Biochemist: The target is a phasin domain-containing protein from Alphaproteobacteria: MTTQVSQSTGLDHVSKALQAVHKHLLTFQTEQTGFNGSPLQLFDRVTKDGAFAWLKPLRDTIVSIDQRLADEKPISDEETKAFGNQCRSLLDAKSGPFRDGLNAAYQSHPEAILAVATARRSVEAIK

The starting design is a 75-residue minibinder: SLKELAKELKEYISKLKDSKEAQRILRLYLNYFEDQIDKMEDSSGSKEEKEILKDIIKEAKQKFSKKSLKDLKKQ

Predicted complex (target, then binder):
Amino acid sequence: MTTQVSQSTGLDHVSKALQAVHKHLLTFQTEQTGFNGSPLQLFDRVTKDGAFAWLKPLRDTIVSIDQRLADEKPISDEETKAFGNQCRSLLDAKSGPFRDGLNAAYQSHPEAILAVATARRSVEAIK
Amino acid sequence: SLKELAKELKEYISKLKDSKEAQRILRLYLNYFEDQIDKMEDSSGSKEEKEILKDIIKEAKQKFSKKSLKDLKKQ
Repeated sequence: MTTQVSQSTGLDHVSKALQAVHKHLLTFQTEQTGFNGSPLQLFDRVTKDGAFAWLKPLRDTIVSIDQRLADEKPISDEETKAFGNQCRSLLDAKSGPFRDGLNAAYQSHPEAILAVATARRSVEAIK
Repeated sequence: SLKELAKELKEYISKLKDSKEAQRILRLYLNYFEDQIDKMEDSSGSKEEKEILKDIIKEAKQKFSKKSLKDLKKQ
């Protein structure tokens, strides 16, 4: 009984940890661009401004997990493993725009380092 | 002003009722915005206006979650 709750609870924890990463990285990127507008202006800007494009893989990963969690069907071991692999591929990439953005954010936002470490731990906690 | 922002936010939320993906993406930025409201405490001046904004954000995040489930049934 608790095993199925543990799998969906595990992915929910991953999603929440990734959302914390996203908040820190968004804070970093808005500072880099000098953005000082409203959140609605930011939402519009992130879809049009290439300076924010590196955040898209993280955003898409969070959205896909949350969309799956909104489905009431039990999450299979295969689906859980696939999400874990997707998150690991994202967080542990050695190169690419997301890795470059993470490394840049780490220079001025050490809280992003802790958030990423927490996210990695949450990913390792799922099967 | 926070009142104008609340009005704009409500209008934008209403605009996204037909797209689950856009709703979930906006939810992420609403998380960021919620955090920024708290940081604006010293310069904002109005506790009541901040609570109105937080309530609007909270309602939106809840509705986006429910619409996801109901939208799957409609599609």

Where does it sit?

Structural biologist: Its second helix lies across a largely helical site that includes target H22, L26, F43, R59 and D66, while its first helix meets the patch around target L40. All structures and binding effects here are computed, and would need confirming by experiment.

Biochemist: Binder Y32 rests against target L26, T27 and L42. Would ordering Y32D give me a better predicted binder?

Structural biologist: No, a worse one, with no reliably modelled placement on the target. A short, charged aspartate is probably a poor substitute for a ring covering two leucines. The starting design stays.

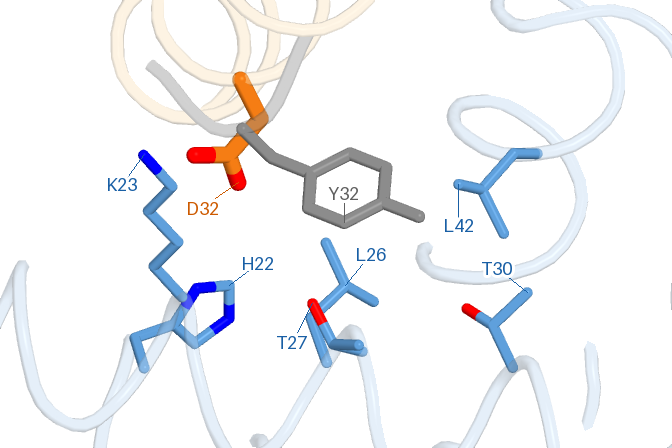
Y32D near target L26, T27 and L42, with the old side chain gray, the new one orange and target residues blue. These views use one predicted model apiece and draw its polar contacts as dashes; the discussion ignores those that don't recur across predictions.

Biochemist: In the first helix, binder Y12 touches target L40 and F43. Is predicted binding enhanced by Y12K?

Structural biologist: Yes, enhanced. Lysine keeps both contacts and adds a salt bridge to target D44. Its hydrocarbon stem apparently serves the nonpolar patch while its charged tip reaches the acid. This becomes the best design so far.

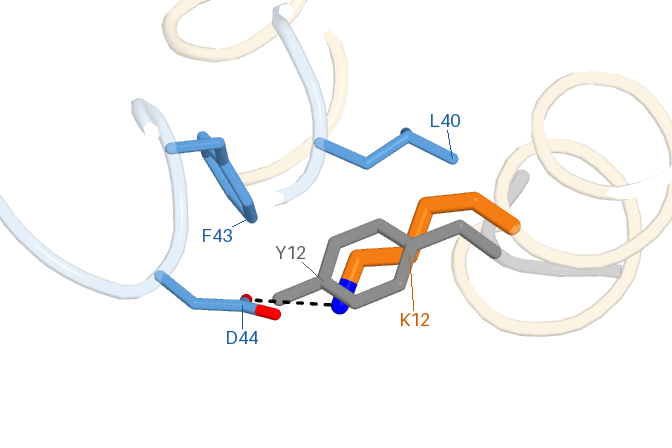
Y12K beside target L40, F43 and D44.

Biochemist: On that design's second helix, R24 meets target D66 and Q67, and I25 meets target F43 and R59. Is binding lower or higher after R24Y/I25T?

Structural biologist: Neither; it is predicted to be essentially the same. Tyrosine adds target V63 and A70 to arginine's contacts, while threonine keeps target R59 but loses F43. A gain and a loss may cancel, and neither edit is kept.

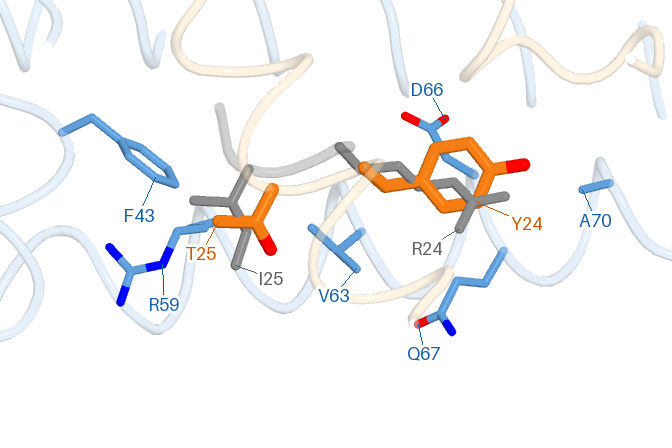
R24Y/I25T with target F43, R59, V63, D66, Q67 and A70.

Biochemist: Further along, binder D35 forms a salt bridge with target K23, while binder Q36 has no consistent partner. Would D35A/Q36L give me a better binder?

Structural biologist: No, the prediction is a far worse one, without a dependable binding arrangement. Losing the charge pair is a plausible cause, but its effect can't be separated from that of the added leucine.

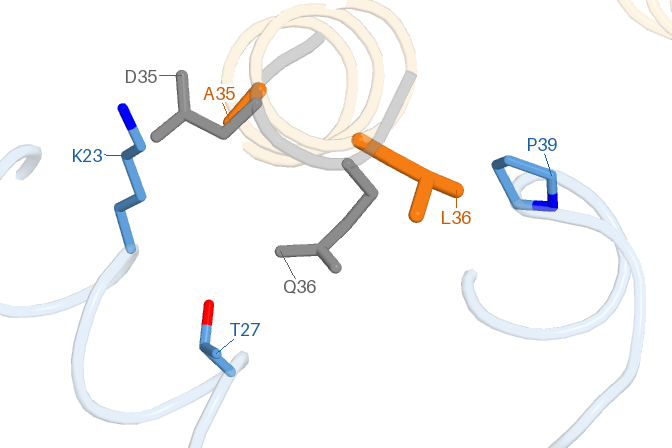
D35A/Q36L near target K23, T27 and P39.

Biochemist: Binder R24 contacts target D66 and Q67, binder L26 contacts target F43, and G45, in a binder loop, has no stable contact. Does R24I/L26F/G45E enhance binding?

Structural biologist: Yes, computed binding is enhanced. Isoleucine adds target V63, phenylalanine adds target L40, and glutamate finds no partner. Broader nonpolar coverage may explain it, though no single edit can take the credit. All three join Y12K in the best design so far.

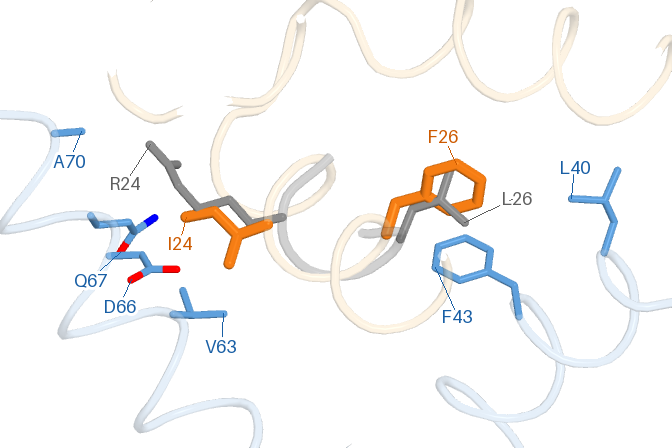
R24I/L26F with target L40, F43, V63, D66, Q67 and A70.

Biochemist: Binder I25 now lies against target R59 and V63, binder R27 pairs with target D66, and binder N31 hydrogen-bonds to target Q19. Is binding lower or higher after I25V/R27K/N31Q?

Structural biologist: Lower, by prediction. Glutamine preserves the hydrogen bond, but valine only grazes the target, and lysine fails to keep the salt bridge. The substitutions look conservative, yet the shorter reach at binder positions 25 and 27 may loosen the fit.

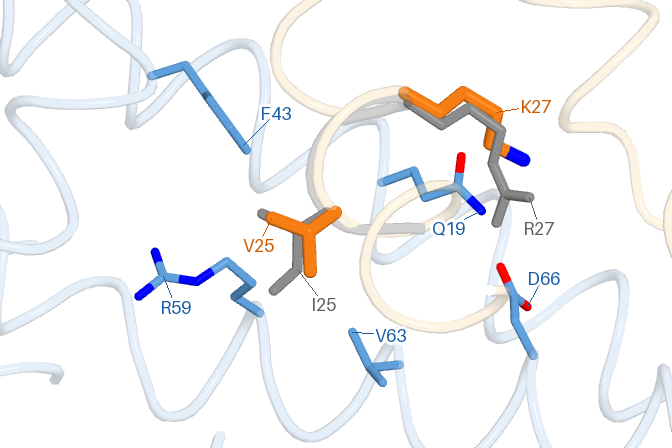
I25V/R27K with target Q19, F43, R59, V63 and D66.

Biochemist: Binder E8 brushes target S38 and L40, and binder I24 sits against target V63, D66 and Q67. Would ordering E8W/I24L get me a better binder?

Structural biologist: No, it is expected to be worse. Tryptophan reaches target L40 and F43, and leucine keeps isoleucine's partners. However, binder K12 loses target L40, and binder R27 loses its salt bridge. The new side chains may be disturbing useful neighbours.

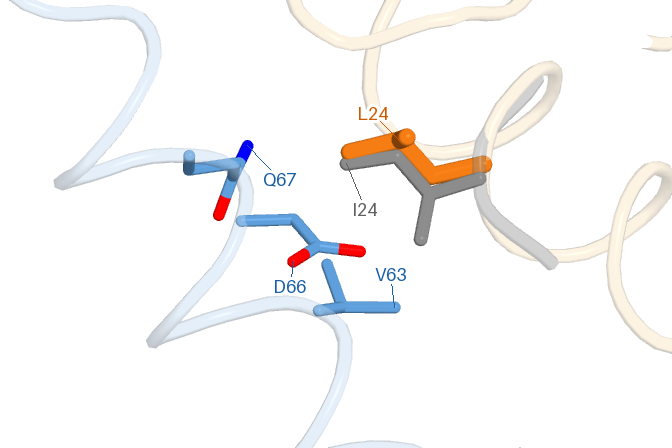
I24L against target V63, D66 and Q67.

Biochemist: Binder L28 nestles among target Q19, H22, R59 and I62. Binder E8 skims target S38 and L40, and binder K12 engages target L40, F43 and D44. Is binding enhanced by the E8D/K12R/L28V variant?

Structural biologist: No, predicted binding is greatly diminished. Aspartate touches target L40, and arginine keeps the salt bridge but loses target F43. Valine no longer reaches target R59 or I62, so it may underfill that pocket, although the other edits could contribute.

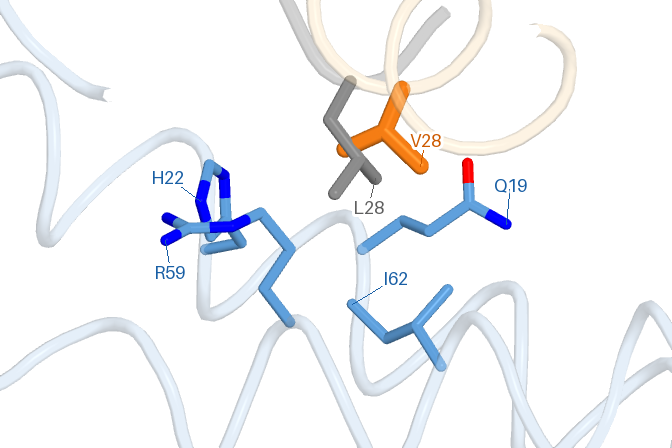
L28V among target Q19, H22, R59 and I62.

Biochemist: With binder L28 in that same pocket and binder E21 just grazing target V63 and Q67, is binding lower or higher after E21D/L28F?

Structural biologist: Much lower, as modelled. Aspartate makes no lasting contact. Phenylalanine retains leucine's partners, but binder I24 comes away from target D66 and Q67, and other contacts rearrange. The ring may be too bulky to seat the helix as before, though this variant doesn't isolate it.

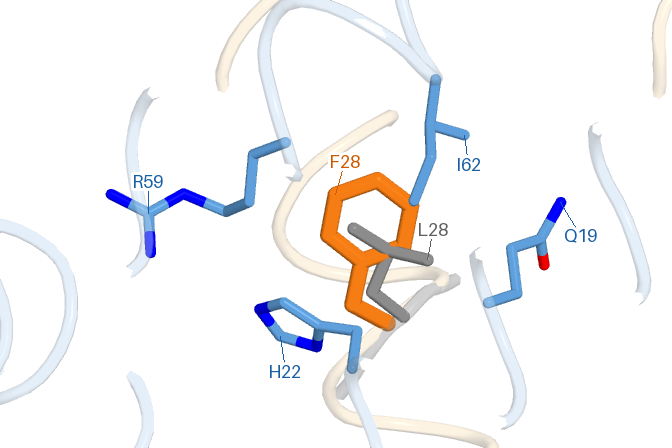
L28F among target Q19, H22, R59 and I62.

Biochemist: Binder N31 hydrogen-bonds to target Q19. Would N31K give me a better binder than I have now?

Structural biologist: No, a far worse one is predicted. Lysine still touches target Q19, but the hydrogen bond disappears, and binder I24 loses target Q67. The missing bond probably matters, and a positive charge near target K23 could add to the cost.

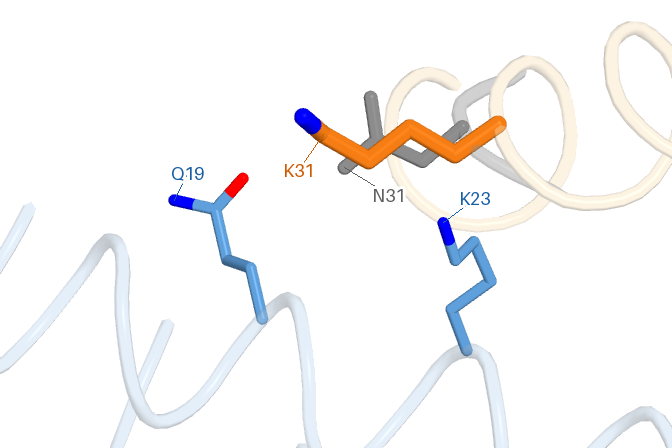
N31K beside target Q19 and K23.

Biochemist: In the first helix, binder L9 makes only glancing contact with target L40. Does L9S enhance binding?

Structural biologist: No, computed binding is sharply diminished. Serine also grazes target L40, while elsewhere binder I25 loses target R59 and binder F33 gains target L42. These contacts hardly explain so large a drop. Leucine may support the binder's own helical packing.

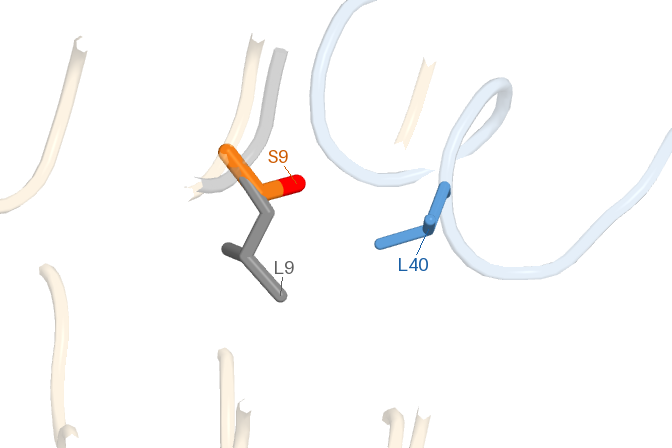
L9S near target L40, with the old binder laid onto the new pose.

Biochemist: Binder E21 lightly touches target V63 and Q67. Is binding lower or higher after E21Y?

Structural biologist: Lower in the prediction, even though tyrosine settles against target V63. The contacts offer no clear explanation, which shows that an added contact need not bring an advantage.

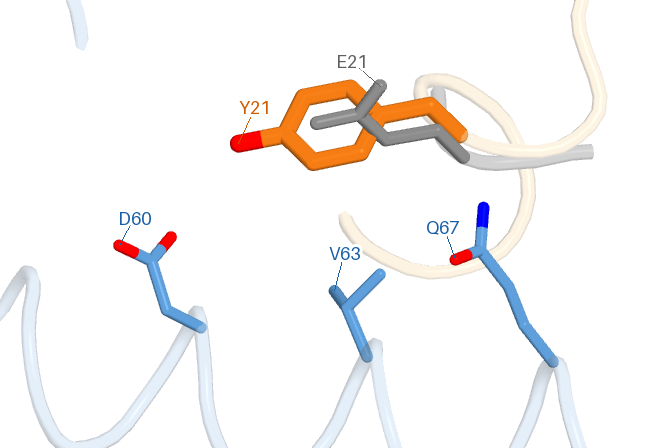
E21Y near target D60, V63 and Q67.

Biochemist: Binder E21 has those same light contacts, and binder R27 pairs with target D66. Binder Y29 touches target P39, L42 and F43, hydrogen-bonding to the proline's backbone. Would E21D/R27Y/Y29H be a better binder to order?

Structural biologist: No, it is predicted to be worse. The binder shifts: aspartate pairs with target K56, the new tyrosine hydrogen-bonds to target D66, and histidine meets target L42, F43 and V46. These gains may not repay the loss of the original salt bridge and backbone hydrogen bond.

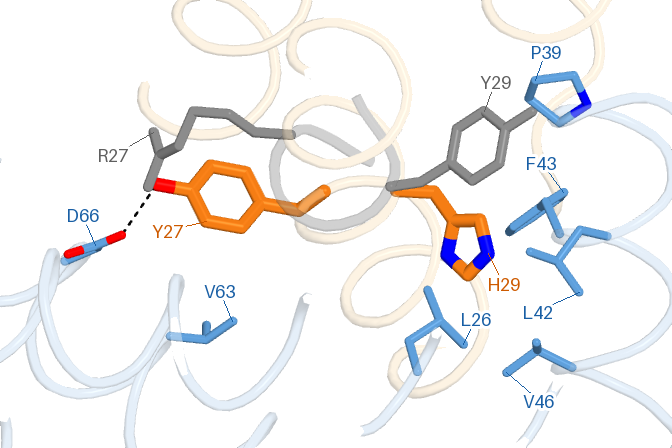
R27Y/Y29H with target P39, L42, F43, V46, V63 and D66.

Biochemist: Binder F26 covers target L40 and F43, and binder D35 touches target K23. Is binding enhanced by F26M/D35I?

Structural biologist: No, modelled binding is diminished. Methionine keeps only target F43, and isoleucine touches target K23 without being able to complement its charge. Either change could be responsible.

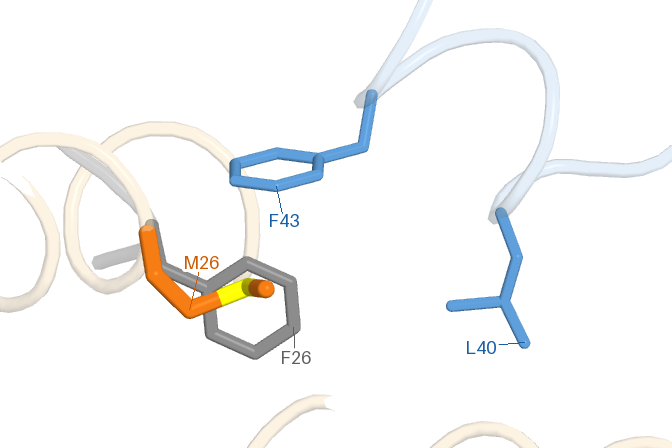
F26M beside target L40 and F43.

Biochemist: Binder L16, in a loop, has no regular target partner, and binder Q36 only brushes target T27. Is binding lower or higher after L16I/Q36Y?

Structural biologist: Higher, by prediction. Isoleucine reaches target F43, and tyrosine lies against target P39. Binder L9 and F33 also close onto target L40. Aromatic rings often sit well against proline, so both edits may help cover this nonpolar patch. They are carried into the best design so far.

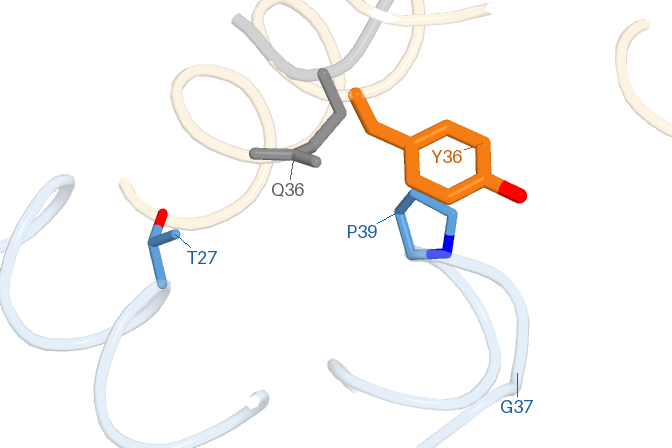
Q36Y near target T27, G37 and P39.

Biochemist: Binder Q62, in the third helix, has no persistent contact. Binder K66, in the fourth, pairs with target D12 and touches target L69, close to target K16. Would Q62K/K66I give me a better binder?

Structural biologist: Yes, a better one is predicted. The new lysine has no partner, while isoleucine fits against target D66, L69 and A70. Nonpolar packing and relief of repulsion from target K16 may outweigh the lost salt bridges, including one between binder K70 and target E72. Both edits are kept, their separate contributions unknown.

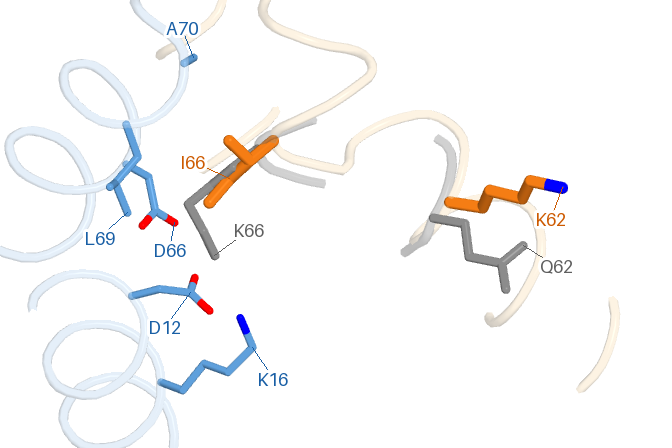
Q62K/K66I with target D12, K16, D66, L69 and A70.

Biochemist: In this design, binder Y32 contacts target L26, T27, P39 and L42. Does Y32D enhance binding here?

Structural biologist: No, predicted binding is diminished. Aspartate forms a salt bridge with target K23, but the ring's contacts vanish, and binder D35 loses touch with that lysine. As in the starting design, covering this surface seems worth more than adding a charge.

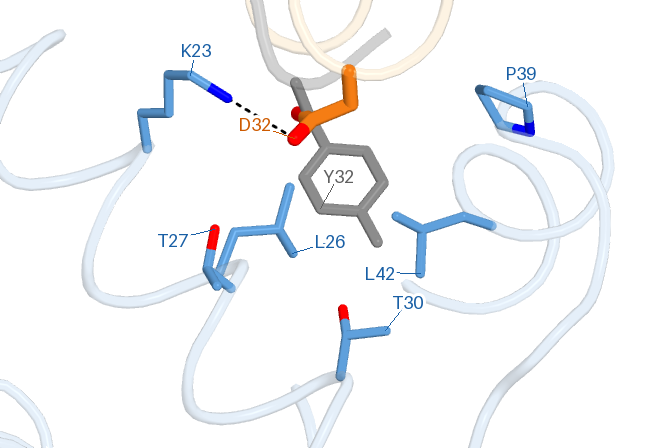
Y32D with target K23, L26, T27, T30, P39 and L42.

Biochemist: Which design is best overall?

Structural biologist: The one carrying Y12K/L16I/R24I/L26F/Q36Y/G45E/Q62K/K66I. It is predicted to bind far better than the start, with a confidently modelled interface. Its sequence is: SLKELAKELKEKISKIKDSKEAQIIFRLYLNYFEDYIDKMEDSSESKEEKEILKDIIKEAKKKFSIKSLKDLKKQ

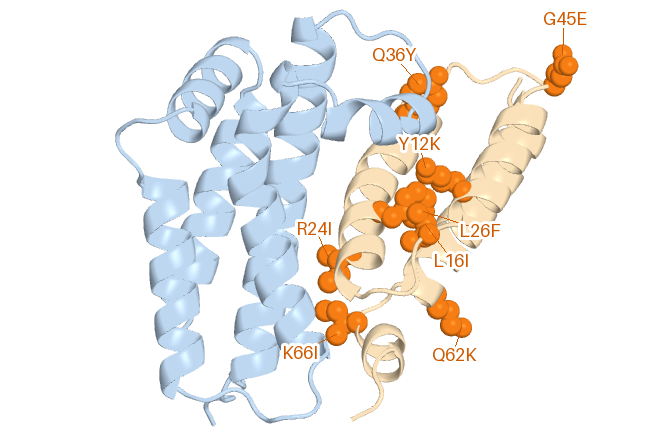
The final complex, with the target pale blue, the binder pale orange and side chains that differ from the start as orange spheres.

Biochemist: What does this target want from a binder?

Structural biologist: The predictions favor a largely nonpolar face on the second helix. Binder L28 fills the pocket between target H22 and I62, binder Y29 and Y32 cover the area around target L26, and binder I24 and I25 meet target V63. Aromatic residues at binder positions 26, 33 and 36 cover target P39, L40 and F43, while binder I66 extends the interface to target L69 and A70.

Around that face, they favor matched polar partners: binder K12 with target D44, binder R27 with target D66, and binder D35 with target K23. They also favor keeping binder L9, E21 and N31, although the asparagine's hydrogen bond doesn't appear in every model.

The clearest things to avoid, from single edits, are serine at binder position 9, tyrosine at 21, lysine at 31 and aspartate at 32. Combined edits also suggest caution about shrinking or enlarging binder L28, or replacing the charged binder residues R27 and D35.